A tryptophan in a loop of the target, a DUF6233 domain-containing protein from Streptomyces, was the most distinctive residue of this site, with both chains of the starting antibody Fv gathered around it. The structures here were all computed, and every binding outcome is a model's prediction rather than a measurement.

Target: MNDLPADLPRLHVIRTWLDLQLQTVDEAIRAAEQQAEEDAAAPGWWVQWRRRRIGRPRTGVLHRTGCWLPGTPDLTATELVAALAEHGDRIETCPVCQPDRPEA

Starting Fv: VH: QVQLVESGGGVVQPGRSLRLSCAASGFTYDNYTDHWVRQAPGKGLEWVALINRGGSEKYYADSVKGRFTISRDNSKNTVYLQVNTLRAEDTALYYCARLVSTTIGGRTILDMYWGQGTLVTVSS VL: QSVLTQPPSVSAAPGQMVTISCSGSSSKINPLGASWYQHLPGTAPKLLIYDNDERASGIPDRFSGSKSGTSVTLGITGLQTGDEADYYCGTVDSSTKEMVFGGGTKLTVL

Predicted starting complex, target first:
Amino acid sequence: MNDLPADLPRLHVIRTWLDLQLQTVDEAIRAAEQQAEEDAAAPGWWVQWRRRRIGRPRTGVLHRTGCWLPGTPDLTATELVAALAEHGDRIETCPVCQPDRPEA
Amino acid sequence: QVQLVESGGGVVQPGRSLRLSCAASGFTYDNYTDHWVRQAPGKGLEWVALINRGGSEKYYADSVKGRFTISRDNSKNTVYLQVNTLRAEDTALYYCARLVSTTIGGRTILDMYWGQGTLVTVSS
Amino acid sequence: QSVLTQPPSVSAAPGQMVTISCSGSSSKINPLGASWYQHLPGTAPKLLIYDNDERASGIPDRFSGSKSGTSVTLGITGLQTGDEADYYCGTVDSSTKEMVFGGGTKLTVL
């Protein structure tokens, strides 16, 4: 914040511009919050589970909705984070559909 | 009983077009992907194209890109392959196939169903 | 683009075992993994194995798959005359999203 004008007309113009910028940011925040709620409520991922081998932990492959492979999406973003925390590297990422992984 | 039936093959001259159809019936799966696979006389299998259930993902083999278009009409349970600018090397038996999955005992099982094929012959 | 190499033919007597190899340069195996298909004369192809070693529904356990390095293998034990067919390996190139088949292997049961 440098060199503000001293005269009232230019000060009002600057304030109006800042109000418009604030409104733009507020609208972007609302849109992002609405998208996050929609994503959290809708399943978008599924795991292709392999058969369990004796003496080995379960392994699988993570896919997204619309993958080359068919599957019923049954994981929300929140459930995916929990599954990745539980299974770690035993859930591989599909190299074809390359699903986004939530950050830990 | 699940069934896939291809149709629309025939004998055509080079540069002409055909529309192949694959009618699906008896499927109760919620998600599937549909494929076209062809076999030229005396040759092996060649994958041609894929479409997912919603139609949002379509993929093509390099040999047919720009000439072939896969589509679907879910109200008719039918997948199409528009084959344009046909060449002699497109002569083949064209199979439709459906890849499905089921979950049994916490394990994902994949299965693939095939039709009997429709013959396309490109001859001058 | 991946090139999948299979032997053009293999043969063995009924009751014996065969293996069919499939090798390629691709290190990225598709969501099916390496897959194996049986193509009996006069019929449509049939999926046997996906994801290297997972059997499709109804496939007897005398059909098995394995992976070693960049090579995958279909094993068939207790050969029957009805196993005489062409066998194809397949994979999906993860960069192009294209499925590729090997050239096929003709199994003769003598």

Numbering runs sequentially along each chain, with no antibody scheme. That tryptophan, target W68, was surrounded by heavy-chain H35, W47, L50 and Y59 and light-chain L32, V92 and M99. CDR-H3 lay against target P70 and paired with the strand at W49, while acidic residues in CDR-L2 met target R50, R51 and R53. Each design was built on the best one so far, which I call the reference.

With light-chain V92->I in place, the target was predicted to be engaged about as well as by the starting Fv. This CDR-L3 valine touched target W68 and V96, and isoleucine touched the same pair. The extra methylene apparently fitted but found nothing new, so valine stayed.

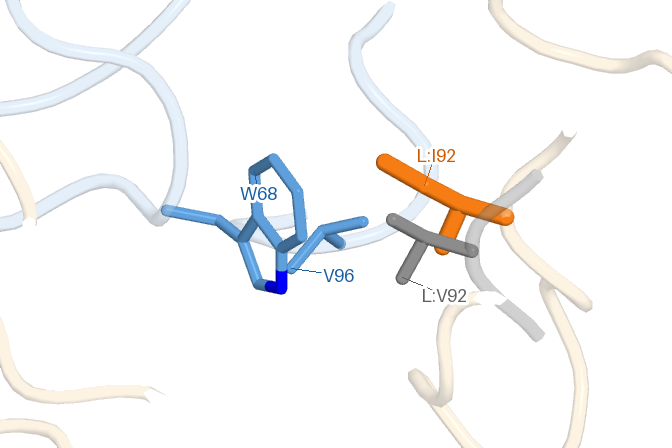
Light-chain V92->I beside target W68 and V96, with the old side chain gray, the new one orange and the target's residues blue. Dashes in these pictures mark polar contacts in a single prediction; the text counts only contacts that most of the models share.

The heavy-chain L110->F variant was predicted to bind more strongly than the reference. In CDR-H3, leucine had reached only target L69, whereas phenylalanine spread across Q48, L69 and P70. A broad, flat ring probably suited this patch because it could bridge the strand and the loop. Elsewhere, heavy-chain N31 gained contact with target P70 and a hydrogen bond to T72, while light-chain D53 and E54 lost backbone-mediated hydrogen bonds with target R51. This design became the reference.

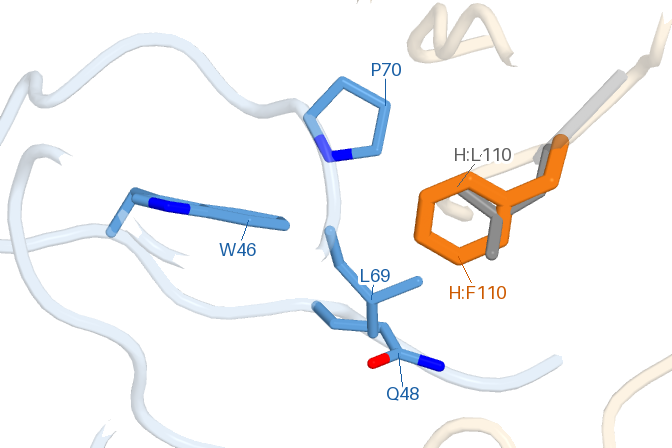
Heavy-chain L110->F with target W46, Q48, L69 and P70.

For light-chain N30->W, computed binding was stronger than that of the reference. The contacts don't really explain it: the CDR-L1 asparagine had rested against target P95, and tryptophan made no lasting contact at all. Neighbouring light-chain P31 did pick up target V96, so the effect may have come through the way the loop sat. The swap was carried forward.

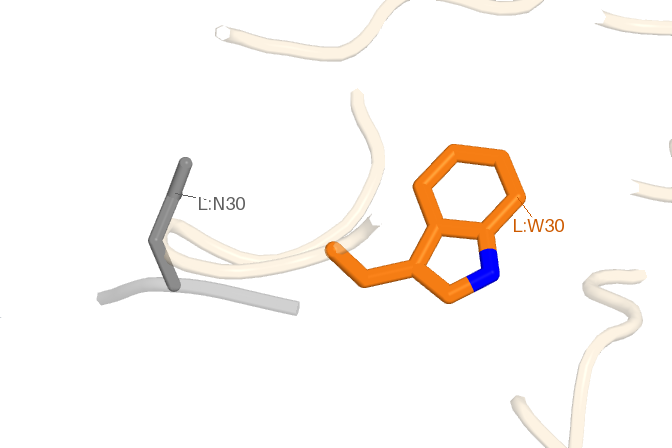
Light-chain N30->W, with the old binder laid onto the new pose and no target residue close enough to be drawn.

Heavy-chain S101->E/T108->S/F110->Y plus light-chain N52->K rendered the binder less potent in the prediction. In CDR-H3, E101 touched target P70 and G71 but lacked serine's hydrogen bond to the P70 backbone. S108 kept the main-chain pairing with target W49 but lost threonine's side-chain bond. Y110 gained a hydrogen bond to the P70 backbone and gave up target W46, which F110 also reached in this reference. Light-chain position 52 stayed clear of the target, and heavy-chain N31 lost its bond to the target G71 backbone. No single swap could be blamed, and none was kept.

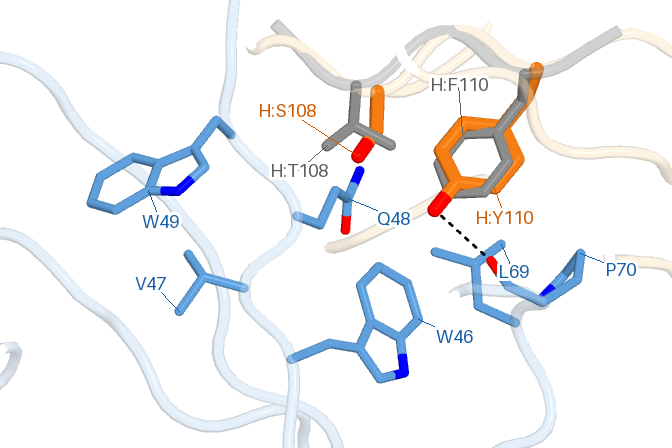
Heavy-chain F110->Y and T108->S against target W46 to W49, L69 and P70.

Heavy-chain R107->Y behaved in the model as a binder equivalent to the reference. The CDR-H3 arginine had sat against target R51, putting like charges together. Tyrosine removed that pairing, lay along W49, R50 and R51, and hydrogen-bonded to R51. However, light-chain D53 lost its salt bridge to R51, which may have cancelled the benefit. The reference was unchanged.

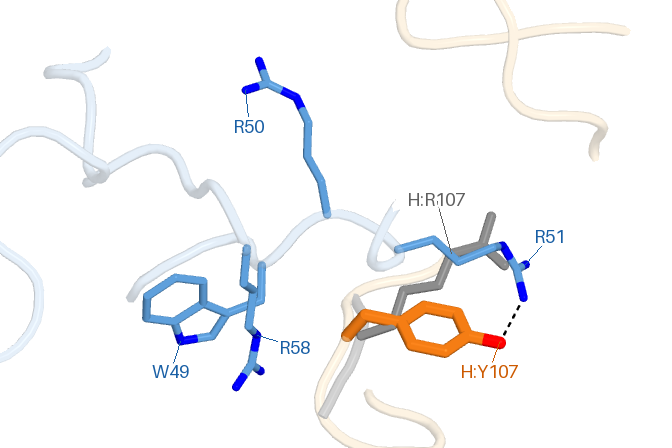
Heavy-chain R107->Y among target W49, R50, R51 and R58.

With heavy-chain T108->D, modelled engagement of the target was worse than the reference's. Aspartate kept the contact with target Q48 and the hydrogen bonding to W49, and heavy-chain L99 even gained target W68, so lost contacts were not the explanation. My inference is that a carboxylate was costly to shield from water against this uncharged stretch of strand. Threonine stayed.

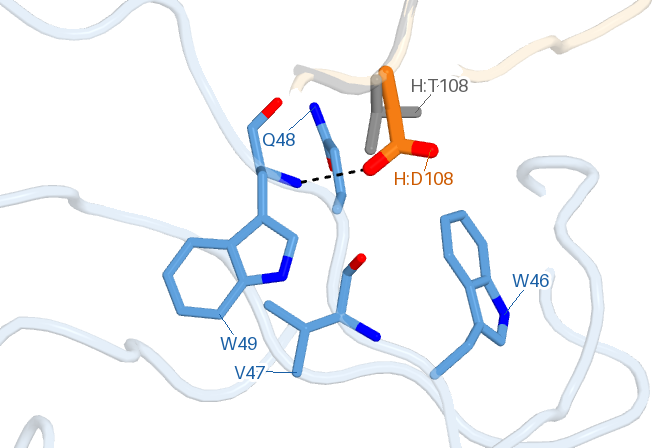
Heavy-chain T108->D beside target W46, V47, Q48 and W49.

The heavy-chain T33->D/R107->E/T108->S/F110->Y variant was expected to bind less strongly than the reference. D33, in CDR-H1, touched target P70 as threonine had, but placed a charge near a nonpolar ring. E107 lay against target R51 and hydrogen-bonded to the R52 backbone without forming a salt bridge. S108 kept its bonds to target W49 this time, and Y110 again traded W46 for a bond to the P70 backbone. Heavy-chain E57 lost its salt bridge to target R64, and heavy-chain N31 its bond to G71. T108->S/F110->Y had now appeared in two weaker designs, which made the pair suspect without isolating it. The set was dropped.

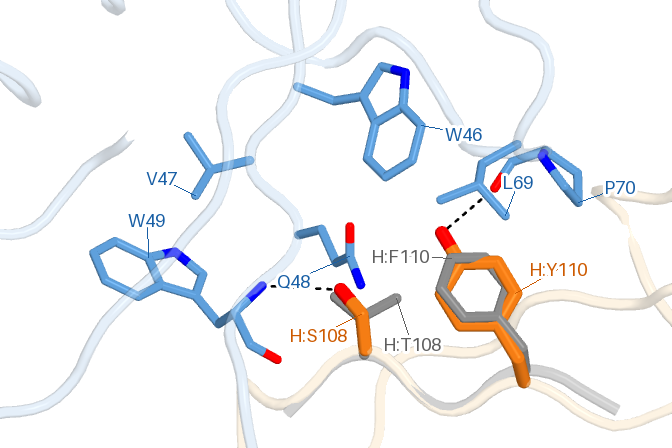
Heavy-chain F110->Y and T108->S near target W46, Q48, W49, L69 and P70.

For heavy-chain N31->Y/T33->I/H35->D plus light-chain E54->Q, predicted binding was far weaker than that of the reference. Y31 stretched across target G71, T72 and P73 but lost the hydrogen bond to the G71 backbone, and I33 added target W68 to its P70 contact. H35 had formed part of the wall around W68, which the shorter, charged aspartate no longer reached. Neutral Q54 gave up the salt bridge to target R51, and light-chain D53 lost its own as well. Opening the tryptophan's pocket and leaving R51 unpaired were both plausible costs, though they could not be separated. None of these swaps was retained.

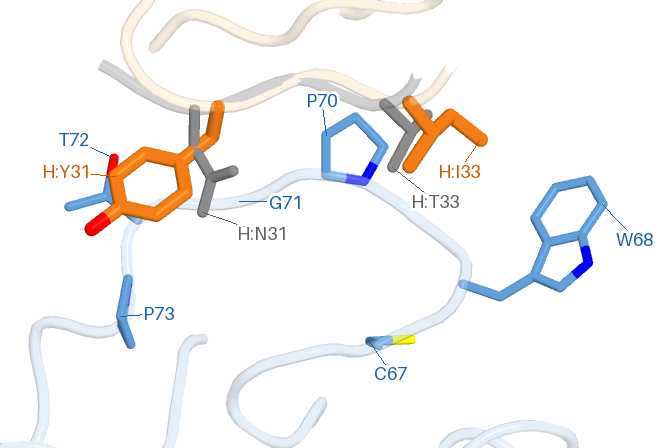
Heavy-chain N31->Y and T33->I along target W68 and P70 to P73.

Heavy-chain N31->S left the binder neither more nor less potent by prediction. Serine preserved the contact and backbone hydrogen bond with target G71 and also touched P70. Either small polar residue seemed able to serve this exposed backbone, and asparagine remained.

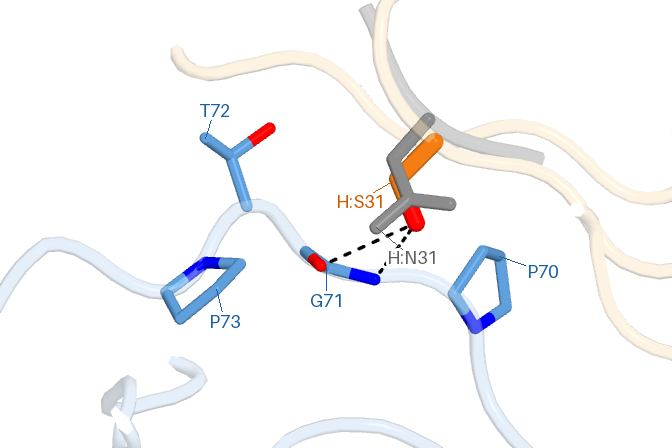
Heavy-chain N31->S next to target P70, G71, T72 and P73.

Heavy-chain T108->V came out as a predicted equal of the reference. Valine has threonine's shape without the hydroxyl, so it lost the side-chain bond to the target W49 backbone, but it kept the main-chain pairing and Q48 and added W46. Set beside the aspartate result, this suggested that a neutral, branched side chain mattered more than that hydrogen bond. Threonine was kept.

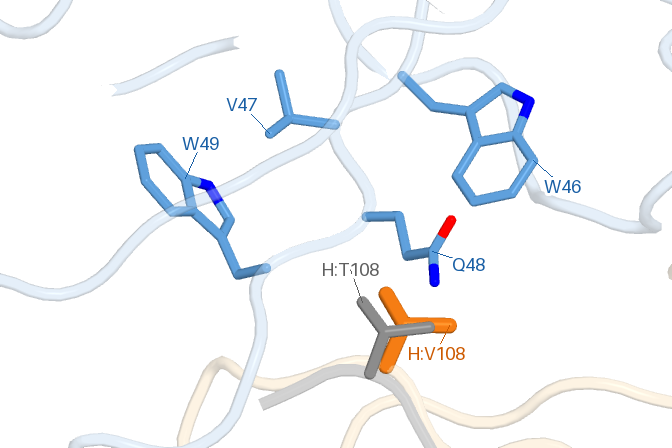
Heavy-chain T108->V against the target strand from W46 to W49.

With heavy-chain L50->V/R107->Y/I109->V and light-chain W30->G in place, the target was predicted to be engaged better than by the reference. V50, in CDR-H2, still touched target W68, and Y107 again replaced the like-charge pairing with contacts along target W49 to R51 and a hydrogen bond to R51. Heavy-chain 109 and light-chain 30 had no stable target contact before or after.

The surroundings shifted too. Heavy-chain T33 now touched target W68 and regained the bond to its backbone seen in the starting Fv, and the light-chain P31 backbone bonded to target R50. Contacts were lost between heavy-chain N31 and the G71 backbone, heavy-chain F110 and L69, and light-chain P31 and V96. R107->Y alone had been neutral, so the gain presumably needed something from the other swaps, and it evidently did not require tryptophan at light-chain 30. All four went into the new reference.

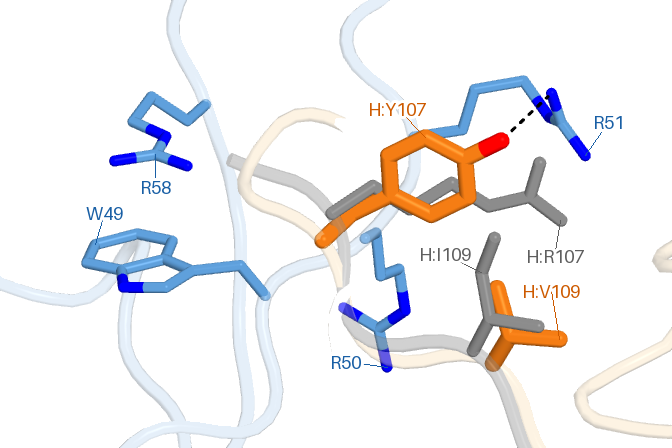
Heavy-chain R107->Y and I109->V with target W49, R50, R51 and R58.

The heavy-chain T33->I variant bound less strongly than the reference in the model. Isoleucine touched target L69 as well as W68 and P70, but had no hydroxyl to bond to the W68 backbone. Light-chain D51 and K97 also lost close contact with target R50 and Q98, respectively. Extra nonpolar surface apparently could not make up for the lost bond, and threonine stayed.

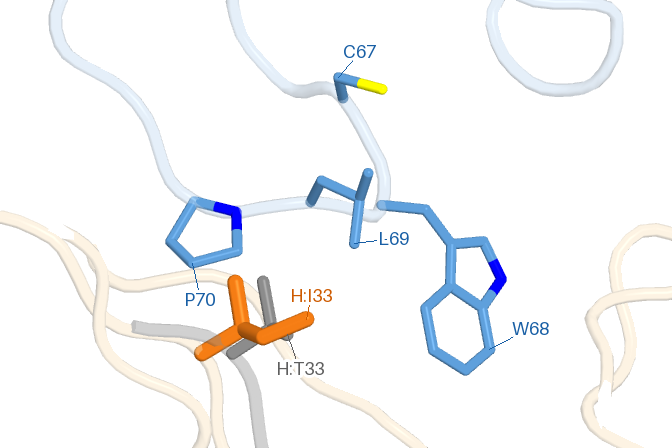
Heavy-chain T33->I beside target C67, W68, L69 and P70.

For heavy-chain Y32->F, computed binding was on par with that of the reference. Both rings only grazed target P70 from CDR-H1, so the hydroxyl probably contributed little. The swap was not adopted.

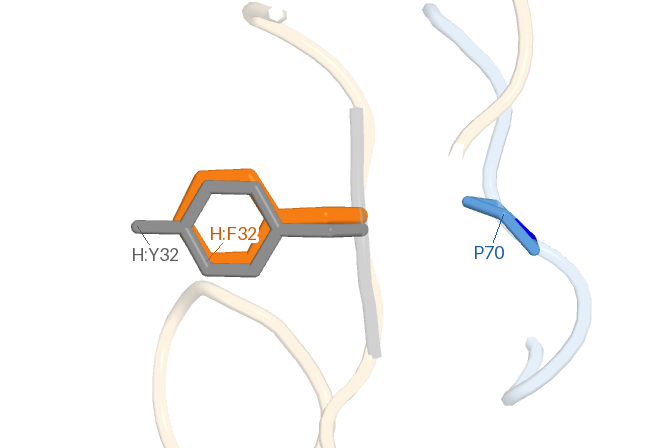
Heavy-chain Y32->F near target P70.

Heavy-chain Y59->L made the binder no more or less potent in the prediction. The CDR-H2 tyrosine had leaned on target W68, which leucine hardly reached. Heavy-chain F110 recovered target L69, while light-chain V92 lost V96. This side of the tryptophan's pocket seemed forgiving, though tyrosine was retained.

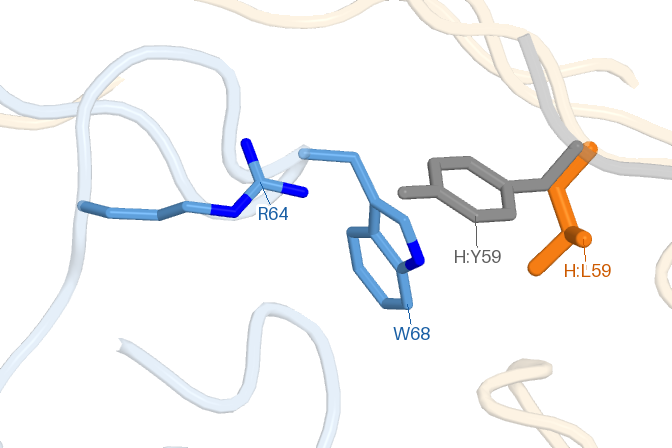
Heavy-chain Y59->L with target R64 and W68.

Heavy-chain Y32->Q behaved as another predicted equivalent of the reference. Glutamine was just as marginal to target P70 as tyrosine, and again heavy-chain F110 gained L69 while light-chain V92 lost V96. The position appeared not to need a ring, and the reference stood.

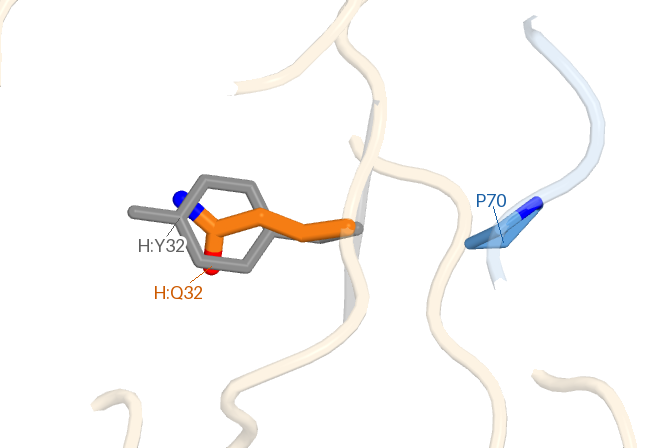
Heavy-chain Y32->Q near target P70.

The best design overall therefore carried heavy-chain L50->V/R107->Y/I109->V/L110->F and light-chain N30->G. It was predicted to bind far better than the starting Fv, with a confidently modelled interface.

Final Fv: VH: QVQLVESGGGVVQPGRSLRLSCAASGFTYDNYTDHWVRQAPGKGLEWVAVINRGGSEKYYADSVKGRFTISRDNSKNTVYLQVNTLRAEDTALYYCARLVSTTIGGYTVFDMYWGQGTLVTVSS VL: QSVLTQPPSVSAAPGQMVTISCSGSSSKIGPLGASWYQHLPGTAPKLLIYDNDERASGIPDRFSGSKSGTSVTLGITGLQTGDEADYYCGTVDSSTKEMVFGGGTKLTVL

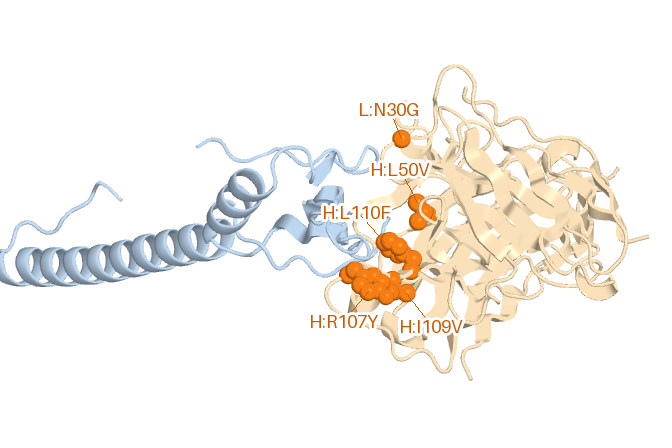
The whole final complex, with the target pale blue, the binder pale orange and the side chains that differ from the start as orange spheres.

For this target, the predictions favored enclosing W68 with heavy-chain T33, H35, V50 and Y59 and light-chain V92, while its backbone was bonded by heavy-chain T33 and light-chain K97. They favored phenylalanine at heavy-chain 110 across target Q48 and P70, and threonine or valine at heavy-chain 108, with its main chain paired to target W49. The best design also kept small polar residues at heavy-chain 31 and 101 along target P70 to T72. Its acids, light-chain D51, D53 and E54 and heavy-chain E57, met target R50, R53, R51 and R64, respectively, with heavy-chain Y107 lying along R51.

Heavy-chain 32 and 59 and light-chain 92 tolerated the swaps tried. The clearest things to avoid were aspartate at heavy-chain 108 and isoleucine in place of heavy-chain T33. Acids at heavy-chain 33, 35, 101 or 107, tyrosine at heavy-chain 31 or 110, and neutralizing light-chain E54 appeared only in combinations predicted to bind worse, so they deserve caution but remain individually untested.